The target is an SRPBCC domain-containing protein from Piscinibacter.

Target sequence: MKDDVPPPVQRQVRVALPPARAFELFTRQMGRWWPFRGHSCFDAEACDVLFDGRVGGEVTELARDGRRMTWGVLVEWQPPDGFAMRWHPGLDAAEATLLRVRFTAAADGGTEVAIHHSGWEARGAAAAEKRDQYDQGWPAALAVFAGYAAQADTRAGLQEPLQ

Starting minibinder: SFGFRKLTPEQEELKKEIKARALEYLEENGIDPLFHMANVDAGLIPWLREKGYDPEEAYNEVVEYIKELEER

This is the structural model for those sequences.
Amino acid sequence: MKDDVPPPVQRQVRVALPPARAFELFTRQMGRWWPFRGHSCFDAEACDVLFDGRVGGEVTELARDGRRMTWGVLVEWQPPDGFAMRWHPGLDAAEATLLRVRFTAAADGGTEVAIHHSGWEARGAAAAEKRDQYDQGWPAALAVFAGYAAQADTRAGLQEPLQ
Amino acid sequence: SFGFRKLTPEQEELKKEIKARALEYLEENGIDPLFHMANVDAGLIPWLREKGYDPEEAYNEVVEYIKELEER
Repeated sequence: MKDDVPPPVQRQVRVALPPARAFELFTRQMGRWWPFRGHSCFDAEACDVLFDGRVGGEVTELARDGRRMTWGVLVEWQPPDGFAMRWHPGLDAAEATLLRVRFTAAADGGTEVAIHHSGWEARGAAAAEKRDQYDQGWPAALAVFAGYAAQADTRAGLQEPLQ
Repeated sequence: SFGFRKLTPEQEELKKEIKARALEYLEENGIDPLFHMANVDAGLIPWLREKGYDPEEAYNEVVEYIKELEER
């Protein structure tokens, strides 16, 4: 059983923001950057993602018309260092995989944002296929996040002029 | 759904055409492309696989999506 489990998806991106800012943008501002088209329960009608930031809190997708759909439940909530959640958008909770996101300070004052997505055995016969789909999806989502973070850095003027 | 699927050669060519036009739109409107093009790129695959848009319909959908991103 365990020997046939697909490996975790492990992907990362570097952003110029410090960890507390990167964490805030990733979680509290996810509705502003998440690529909802093709990667959500409500697609074109999706407008936000809400984190109930506590162990046991839900992460919830919202549609413009007020419909809601859970993405899963937080099992770790450790701002600004990271979070983990059971991940099952559109599925029963029994099919949940485990998503962990870590925010690690880089020597240059920026942050490495790292995805570790495991537990694919919960998807049964579809485990390898779903794992491989996310192995393609997470780099795309992280590229969107990195673009959003770069805009936030420039707009906020977080870099001080050299004197 | 979440994740990426393969595109046909016709869909790959359409994707390239639409991305080039979207980049022109962003430049004409003074919008930094990094975030917007990554978001467009992430979303195009579902549209091309499911909708079968002709190039003008697909491009119009992309422009409306860019406007939505600007309103967030």

All structures and outcomes here are computed rather than measured, with each effect inferred by comparing predicted interfaces.

The first variant carries Ala42Gly in helix 2 of the binder, where alanine packs against target Pro35 and Ala140 and forms a backbone hydrogen bond with target His39. It ranks far worse than the starting design, which remains the parent sequence, and cannot be placed confidently on the target. Removing the methyl group probably costs both close packing and helix stability.

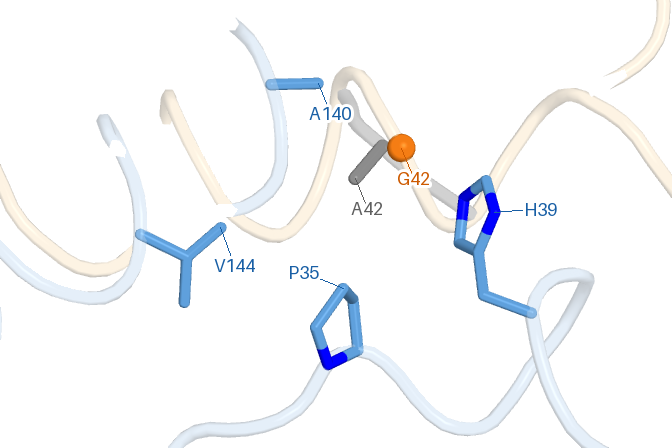
Ala42Gly near target Pro35, His39 and Ala140, with the old side chain gray, the new one orange and the target's residues blue. Only one of the repeated predictions is pictured each time, with dashes for its possible hydrogen bonds; only those that persist from model to model count as bonds in the text.

Ala42Gln alters the same site, together with Gly43Arg and Pro46Met, where the original residues only brush target Arg37 and Gly38, respectively. The modelled interaction gets much weaker, and no reliable pose emerges. Glutamine may crowd the alanine's niche, and the new arginine may repel target Arg37.

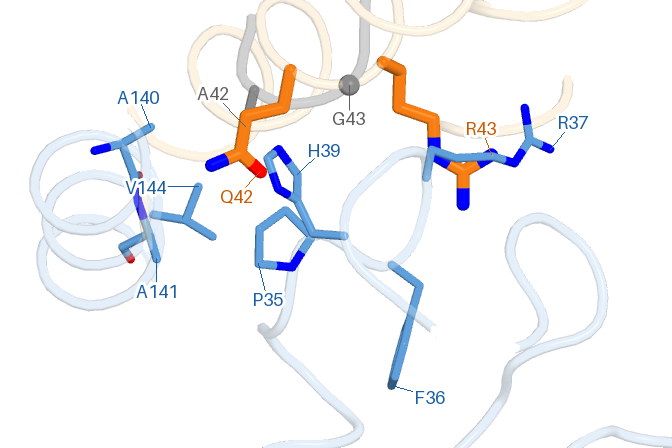
Ala42Gln and Gly43Arg laid onto the parent's pose, near target Pro35, Arg37 and Ala140.

Ser1Asn, Phe35Tyr and Ala42Gly are combined next. Binder Ser1 grazes target residues 38 to 40, while Phe35, in helix 2, lies against target Trp33, Val144, Gly147, Tyr148 and Gln151. The variant scores far below the parent, with its placement unresolved. Ala42Gly alone does as much, so little can be learned about its companions.

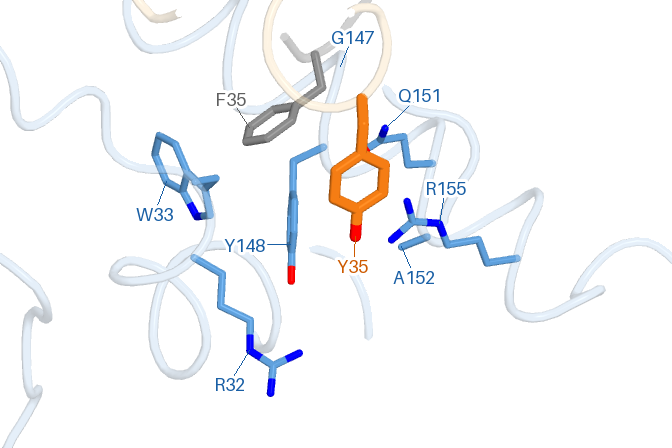
Phe35Tyr laid onto the parent's pose, near target Trp33, Tyr148 and Gln151.

Phe35His is accompanied by Phe4Thr, which replaces a loop ring resting on target His39 and Gly137, and Glu68Trp, which replaces a helix 4 salt bridge to target Arg37. This combination is computed to be strongly unfavorable and yields no dependable complex. Giving up hydrophobic packing and a charge pair together is a plausible cause.

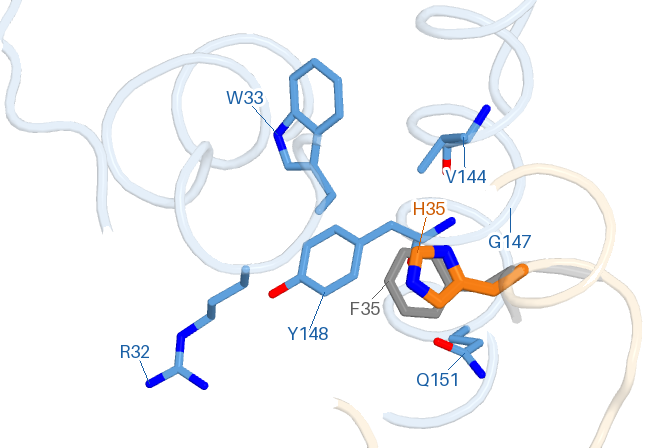
Phe35His beside target Trp33, Val144 and Tyr148.

Leu34Val shortens a helix 2 side chain that packs on target Gly147. It ranks better and becomes the parent sequence. Valine makes only slight contact with that glycine, so added packing does not explain the gain.

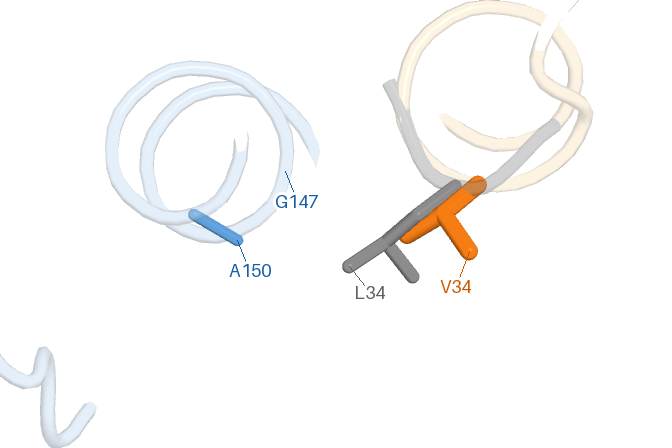
Leu34Val near target Gly147 and Ala150.

Ala42His is tested with Tyr65Ile and Arg72Val. Binder Tyr65 packs on target Arg37 from helix 4, and the terminal Arg72 touches target Arg32 and Phe36 while hydrogen bonding to the backbone of target Trp34. A much weaker binder is expected, and the pose is uncertain. Histidine may be too bulky at position 42, though the other mutations also remove interacting groups.

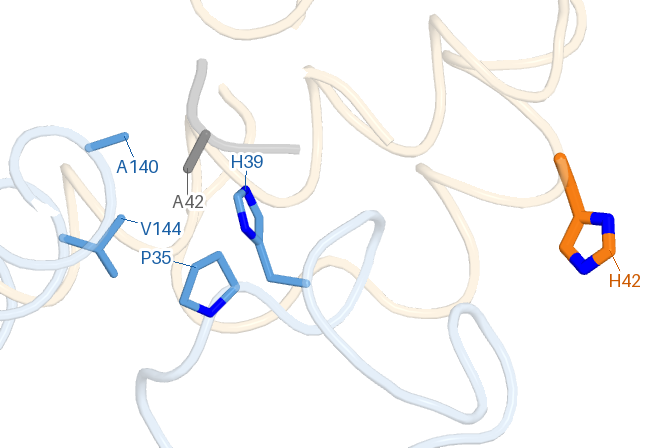
Ala42His laid onto the parent's pose, near target Pro35, His39 and Ala140.

Lys16Glu, Asn39Gln and Pro46Glu span helices 1, 2 and 3. Binder Lys16 has no lasting target contact, Asn39 hydrogen bonds to the backbone of target Trp33 and packs on target Pro35 and Val144, and Pro46 rests on target Gly38. The variant scores far above the parent, and all three mutations are carried forward. Gln39 keeps the hydrogen bond and the Val144 contact, while neither glutamate steadily touches the target. Binder Phe2 trades target Ser40, Trp71 and Trp87 for Gly137 and Trp138, and binder Leu44 now packs on target Arg37. The longer amide may let the binder settle more comfortably, but no single mutation can be credited.

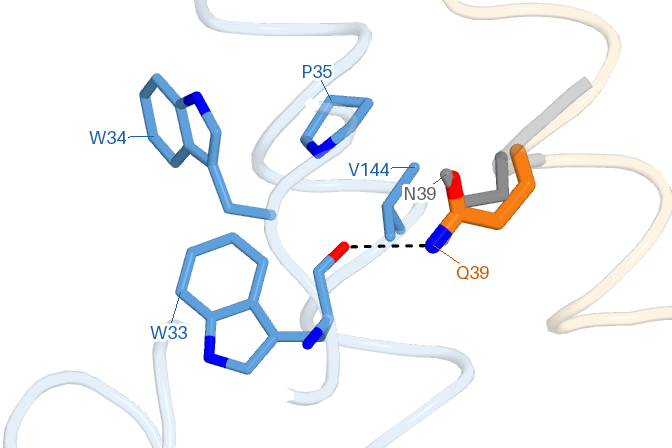
Asn39Gln beside target Trp33, Pro35 and Val144.

Ala38Tyr, Ala42Ile and Trp47Ala enlarge both helix 2 alanines and remove a helix 3 ring. Binder Ala38 sits against target Ala143 and Val144, Ala42 against target Pro35, and Trp47 against target Arg37, Gly38 and Asp43. The result ranks far worse and lacks a trustworthy pose. Larger side chains may hold helix 2 away from the target just as the tryptophan's packing is lost.

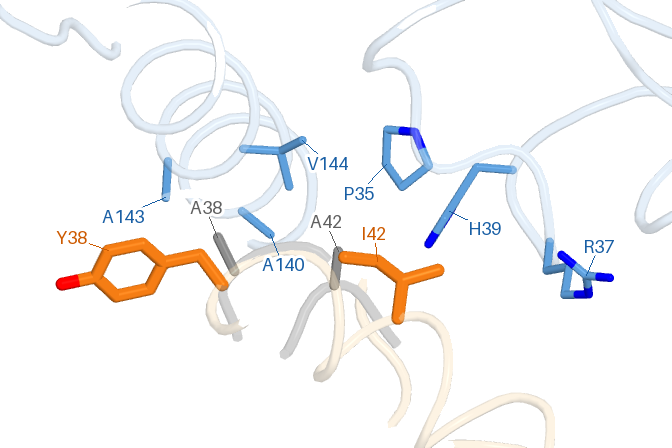
Ala42Ile and Ala38Tyr laid onto the parent's pose, near target Pro35, Ala143 and Val144.

Phe2Leu, Phe35Asn and Ala42Tyr follow. In the parent, binder Phe2 reaches from its loop to target Trp34, His39, Tyr134, Gly137 and Trp138, while Phe35 and Ala42 occupy their usual sites. The modelled interaction weakens sharply, leaving no clear binding mode. Lost aromatic surface and crowding at position 42 could each contribute.

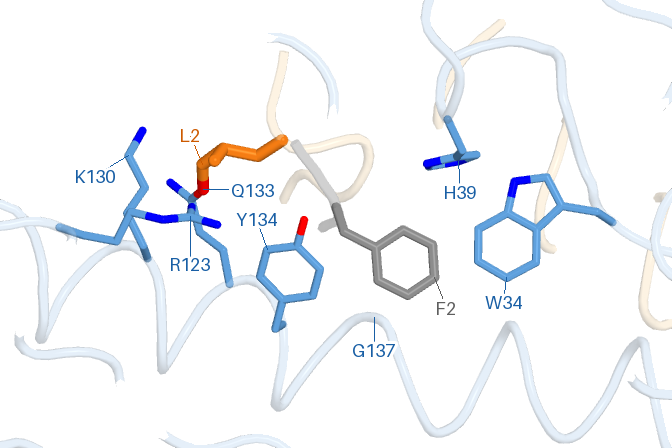
Phe2Leu near target Trp34, His39 and Tyr134.

Phe4Tyr, Ala38Ser and Leu44Ile are chemically modest changes. Binder Phe4 now packs on target His39 and Ala140, with a backbone hydrogen bond to target Gln136; Ala38 meets target Ala143 and Val144, and Leu44 meets target Arg37. The variant scores far below the parent and has no settled placement. New hydroxyl groups at nonpolar contacts, or the altered branching at position 44, may be responsible.

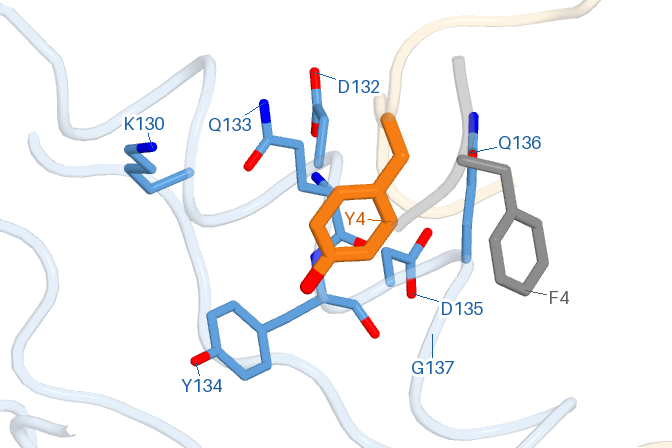
Phe4Tyr laid onto the parent's pose, near target Gln133, Gln136 and Gly137.

Phe4Trp, Phe35Tyr and Leu44Phe enlarge the binder residues that rest on target His39, Trp33 and Arg37, respectively. Together they are computed to be highly unfavorable. Binder Trp4 still packs on target His39 and Ala140, but the backbone bond to Gln136 is gone. Binder Tyr35 hydrogen bonds to the backbone of target Arg32 and leaves Trp33, Phe44 has no steady contact, and Phe2 returns to target Ser40, Trp71 and Trp87. The new bond apparently cannot offset the disturbed packing.

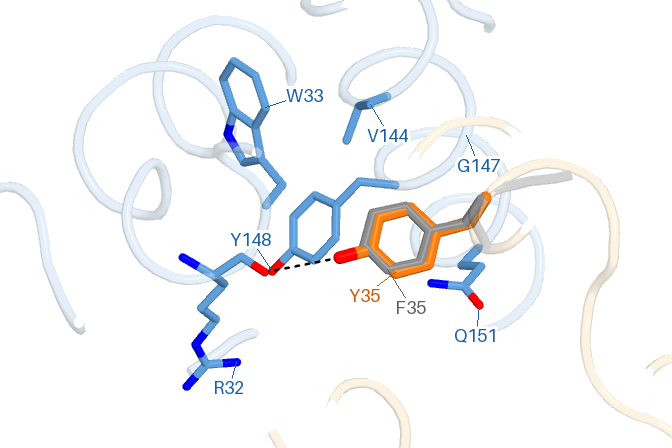
Phe35Tyr among target Arg32, Trp33 and Tyr148.

Asp41Asn removes a negative charge from a helix 2 residue that only grazes target Ala140. This variant is expected to be a far weaker binder. Asparagine makes no steady contact and the pose shifts, separating binder Asp32, Leu44 and Trp47 from target Gln151, Arg37 and Gly38, respectively. The aspartate's own contact does not explain so large an effect; its charge may support the binder's shape or orientation.

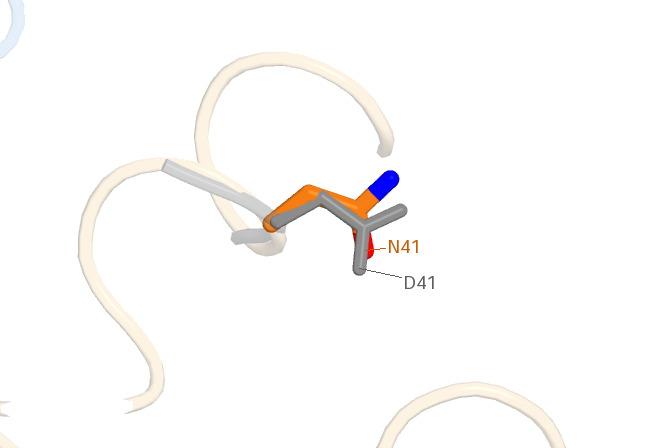
Asp41Asn, with no target residue close enough to be drawn.

Phe4Val and Phe35Leu exchange the rings on target His39 and Trp33 for aliphatic groups, while Asp32His changes a loop residue touching target Gln151. The variant ranks far worse, and its position on the target is undetermined. Hydrophobicity alone may not replace the broad face of a phenyl ring.

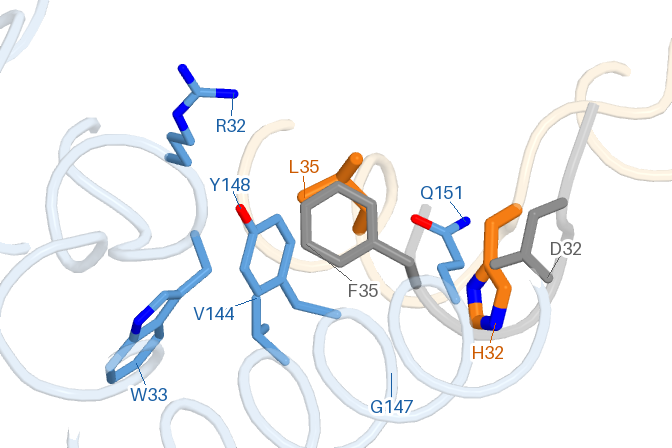
Phe35Leu and Asp32His near target Trp33, Tyr148 and Gln151.

Ala38Ser and Ala42Pro alter the alanines facing target Val144 and Pro35, and Glu68Thr replaces the salt-bridge partner of target Arg37. The modelled interaction becomes much weaker, with no convincing pose. Proline cannot donate a backbone hydrogen bond and may distort helix 2, compounding the lost charge pair.

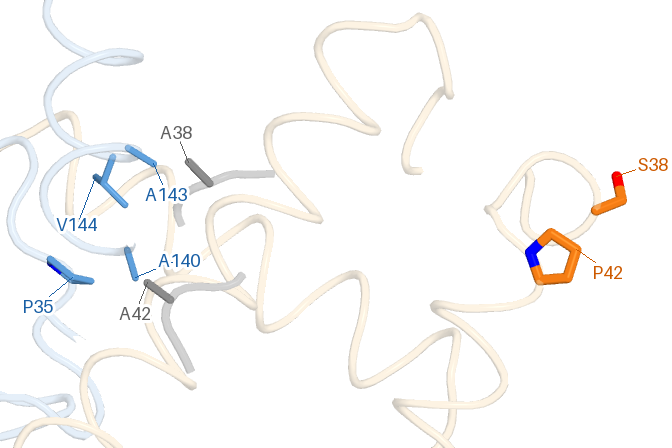
Ala42Pro and Ala38Ser laid onto the parent's pose, near target Pro35, Ala143 and Val144.

Asp32Glu, Phe35Tyr and Tyr65Gln change residues that pack on target Gln151, Trp33 and Arg37, respectively. The variant falls far below the parent. Binder Glu32 loses contact, and Tyr35 again trades target Trp33 for a bond to the Arg32 backbone. Binder Gln65 only skims target Arg37, and the salt bridge from binder Glu68 disappears, suggesting that the tyrosine ring helps hold the arginine in place.

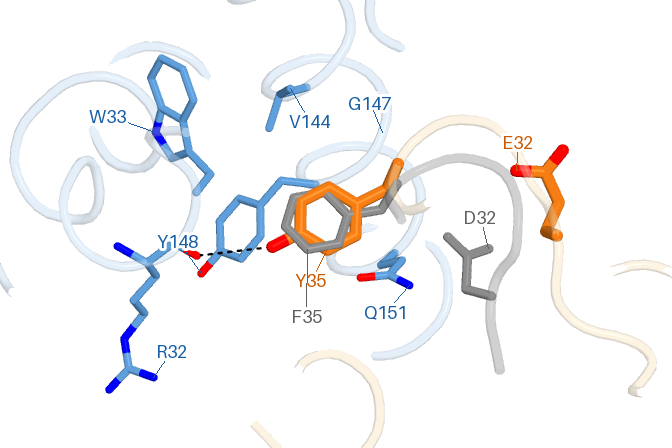
Phe35Tyr and Asp32Glu near target Arg32, Trp33 and Gln151.

Ser1Arg changes a terminus lightly touching target Gly38, His39, Gln133 and Tyr134, while Phe4Ile and Phe35Ser remove the rings on target His39 and Trp33. The set is computed to be very unfavorable and gives no reliable arrangement. Serine probably leaves much of the Phe35 site empty, although its effect is not isolated.

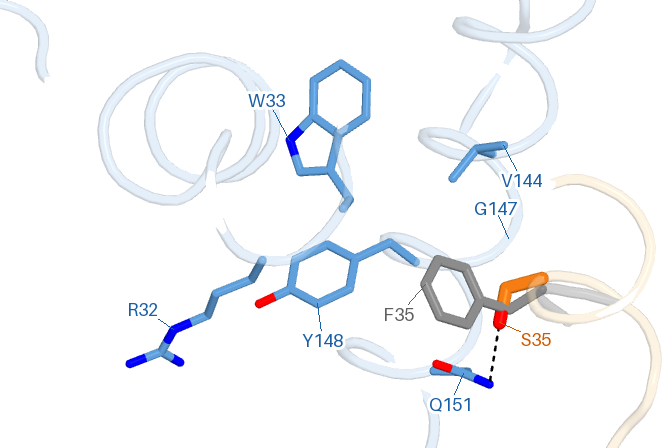
Phe35Ser beside target Trp33, Val144 and Tyr148.

His36Tyr replaces a helix 2 residue in marginal contact with target Gln151. It ranks worse than the parent. Tyrosine's contact is equally slight, binder Asp32 loses Gln151, and binder Phe2 exchanges target Gly137 for Trp87. The larger ring may unsettle the fit without forming a useful bond in this setting.

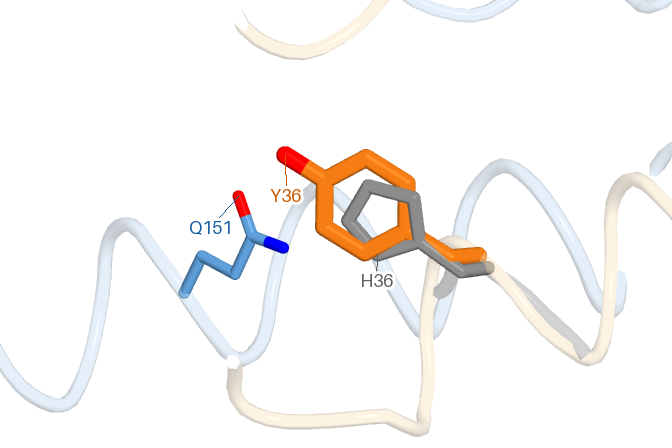
His36Tyr near target Gln151.

Val34Glu, His36Tyr and Arg49Phe are applied together. Binder Val34 and His36 just reach target Gly147 and Gln151, respectively, and Arg49, in helix 3, has no steady target contact. The variant scores above the parent and is adopted. Binder Glu34 packs on target Gly147, and Tyr36 now hydrogen bonds to target Gln151, although binder Asp32 again loses its contact and Phe49 makes none. Since His36Tyr alone is unfavorable, the gain depends on one or both companions, perhaps because they help align the hydroxyl with the glutamine.

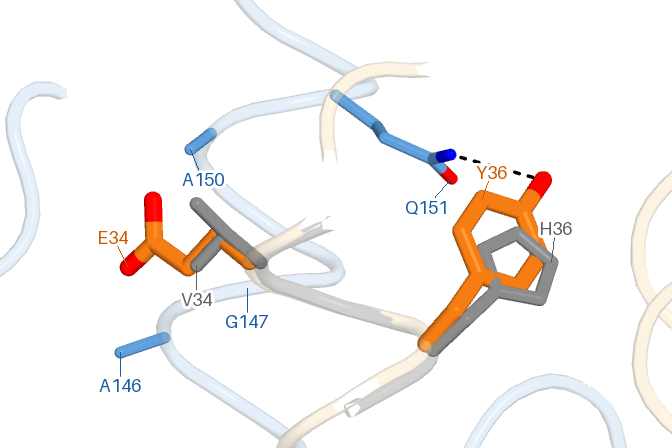
Val34Glu and His36Tyr near target Gly147, Ala150 and Gln151.

This variant is the best design overall, ranking far better than the start with a confidently predicted interface. It carries Lys16Glu, Leu34Glu (by way of valine), His36Tyr, Asn39Gln, Pro46Glu and Arg49Phe.

Final sequence: SFGFRKLTPEQEELKEEIKARALEYLEENGIDPEFYMAQVDAGLIEWLFEKGYDPEEAYNEVVEYIKELEER

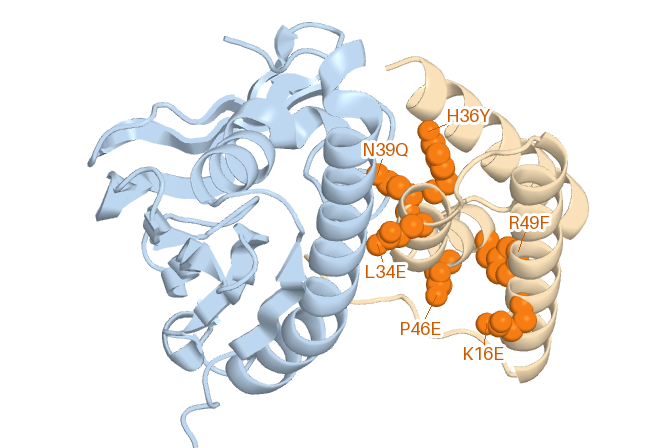
The final complex, with the target pale blue, the binder pale orange and side chains that differ from the start as orange spheres.

The predictions favor a binder whose helix 2 fits closely against the target: phenylalanine at position 35 on target Trp33, Val144 and Tyr148, alanines at 38 and 42, and an amide at 39 that bonds to the target Trp33 backbone, with glutamine in the best design. Binder Phe2 and Phe4 add aromatic packing around target His39, while binder Leu44, Trp47, Tyr65 and the acidic Glu68 surround target Arg37. Tyrosine at binder position 36 can bond to target Gln151, but is favored only alongside Glu34 and Phe49 among the variants tried.

The clearest changes to avoid are Ala42Gly and Asp41Asn, each predicted to be highly damaging alone. The predictions also disfavor larger residues at binder positions 38 and 42, replacements for the interface phenylalanines, and loss of the side chains around target Arg37, though that evidence comes from combined mutations.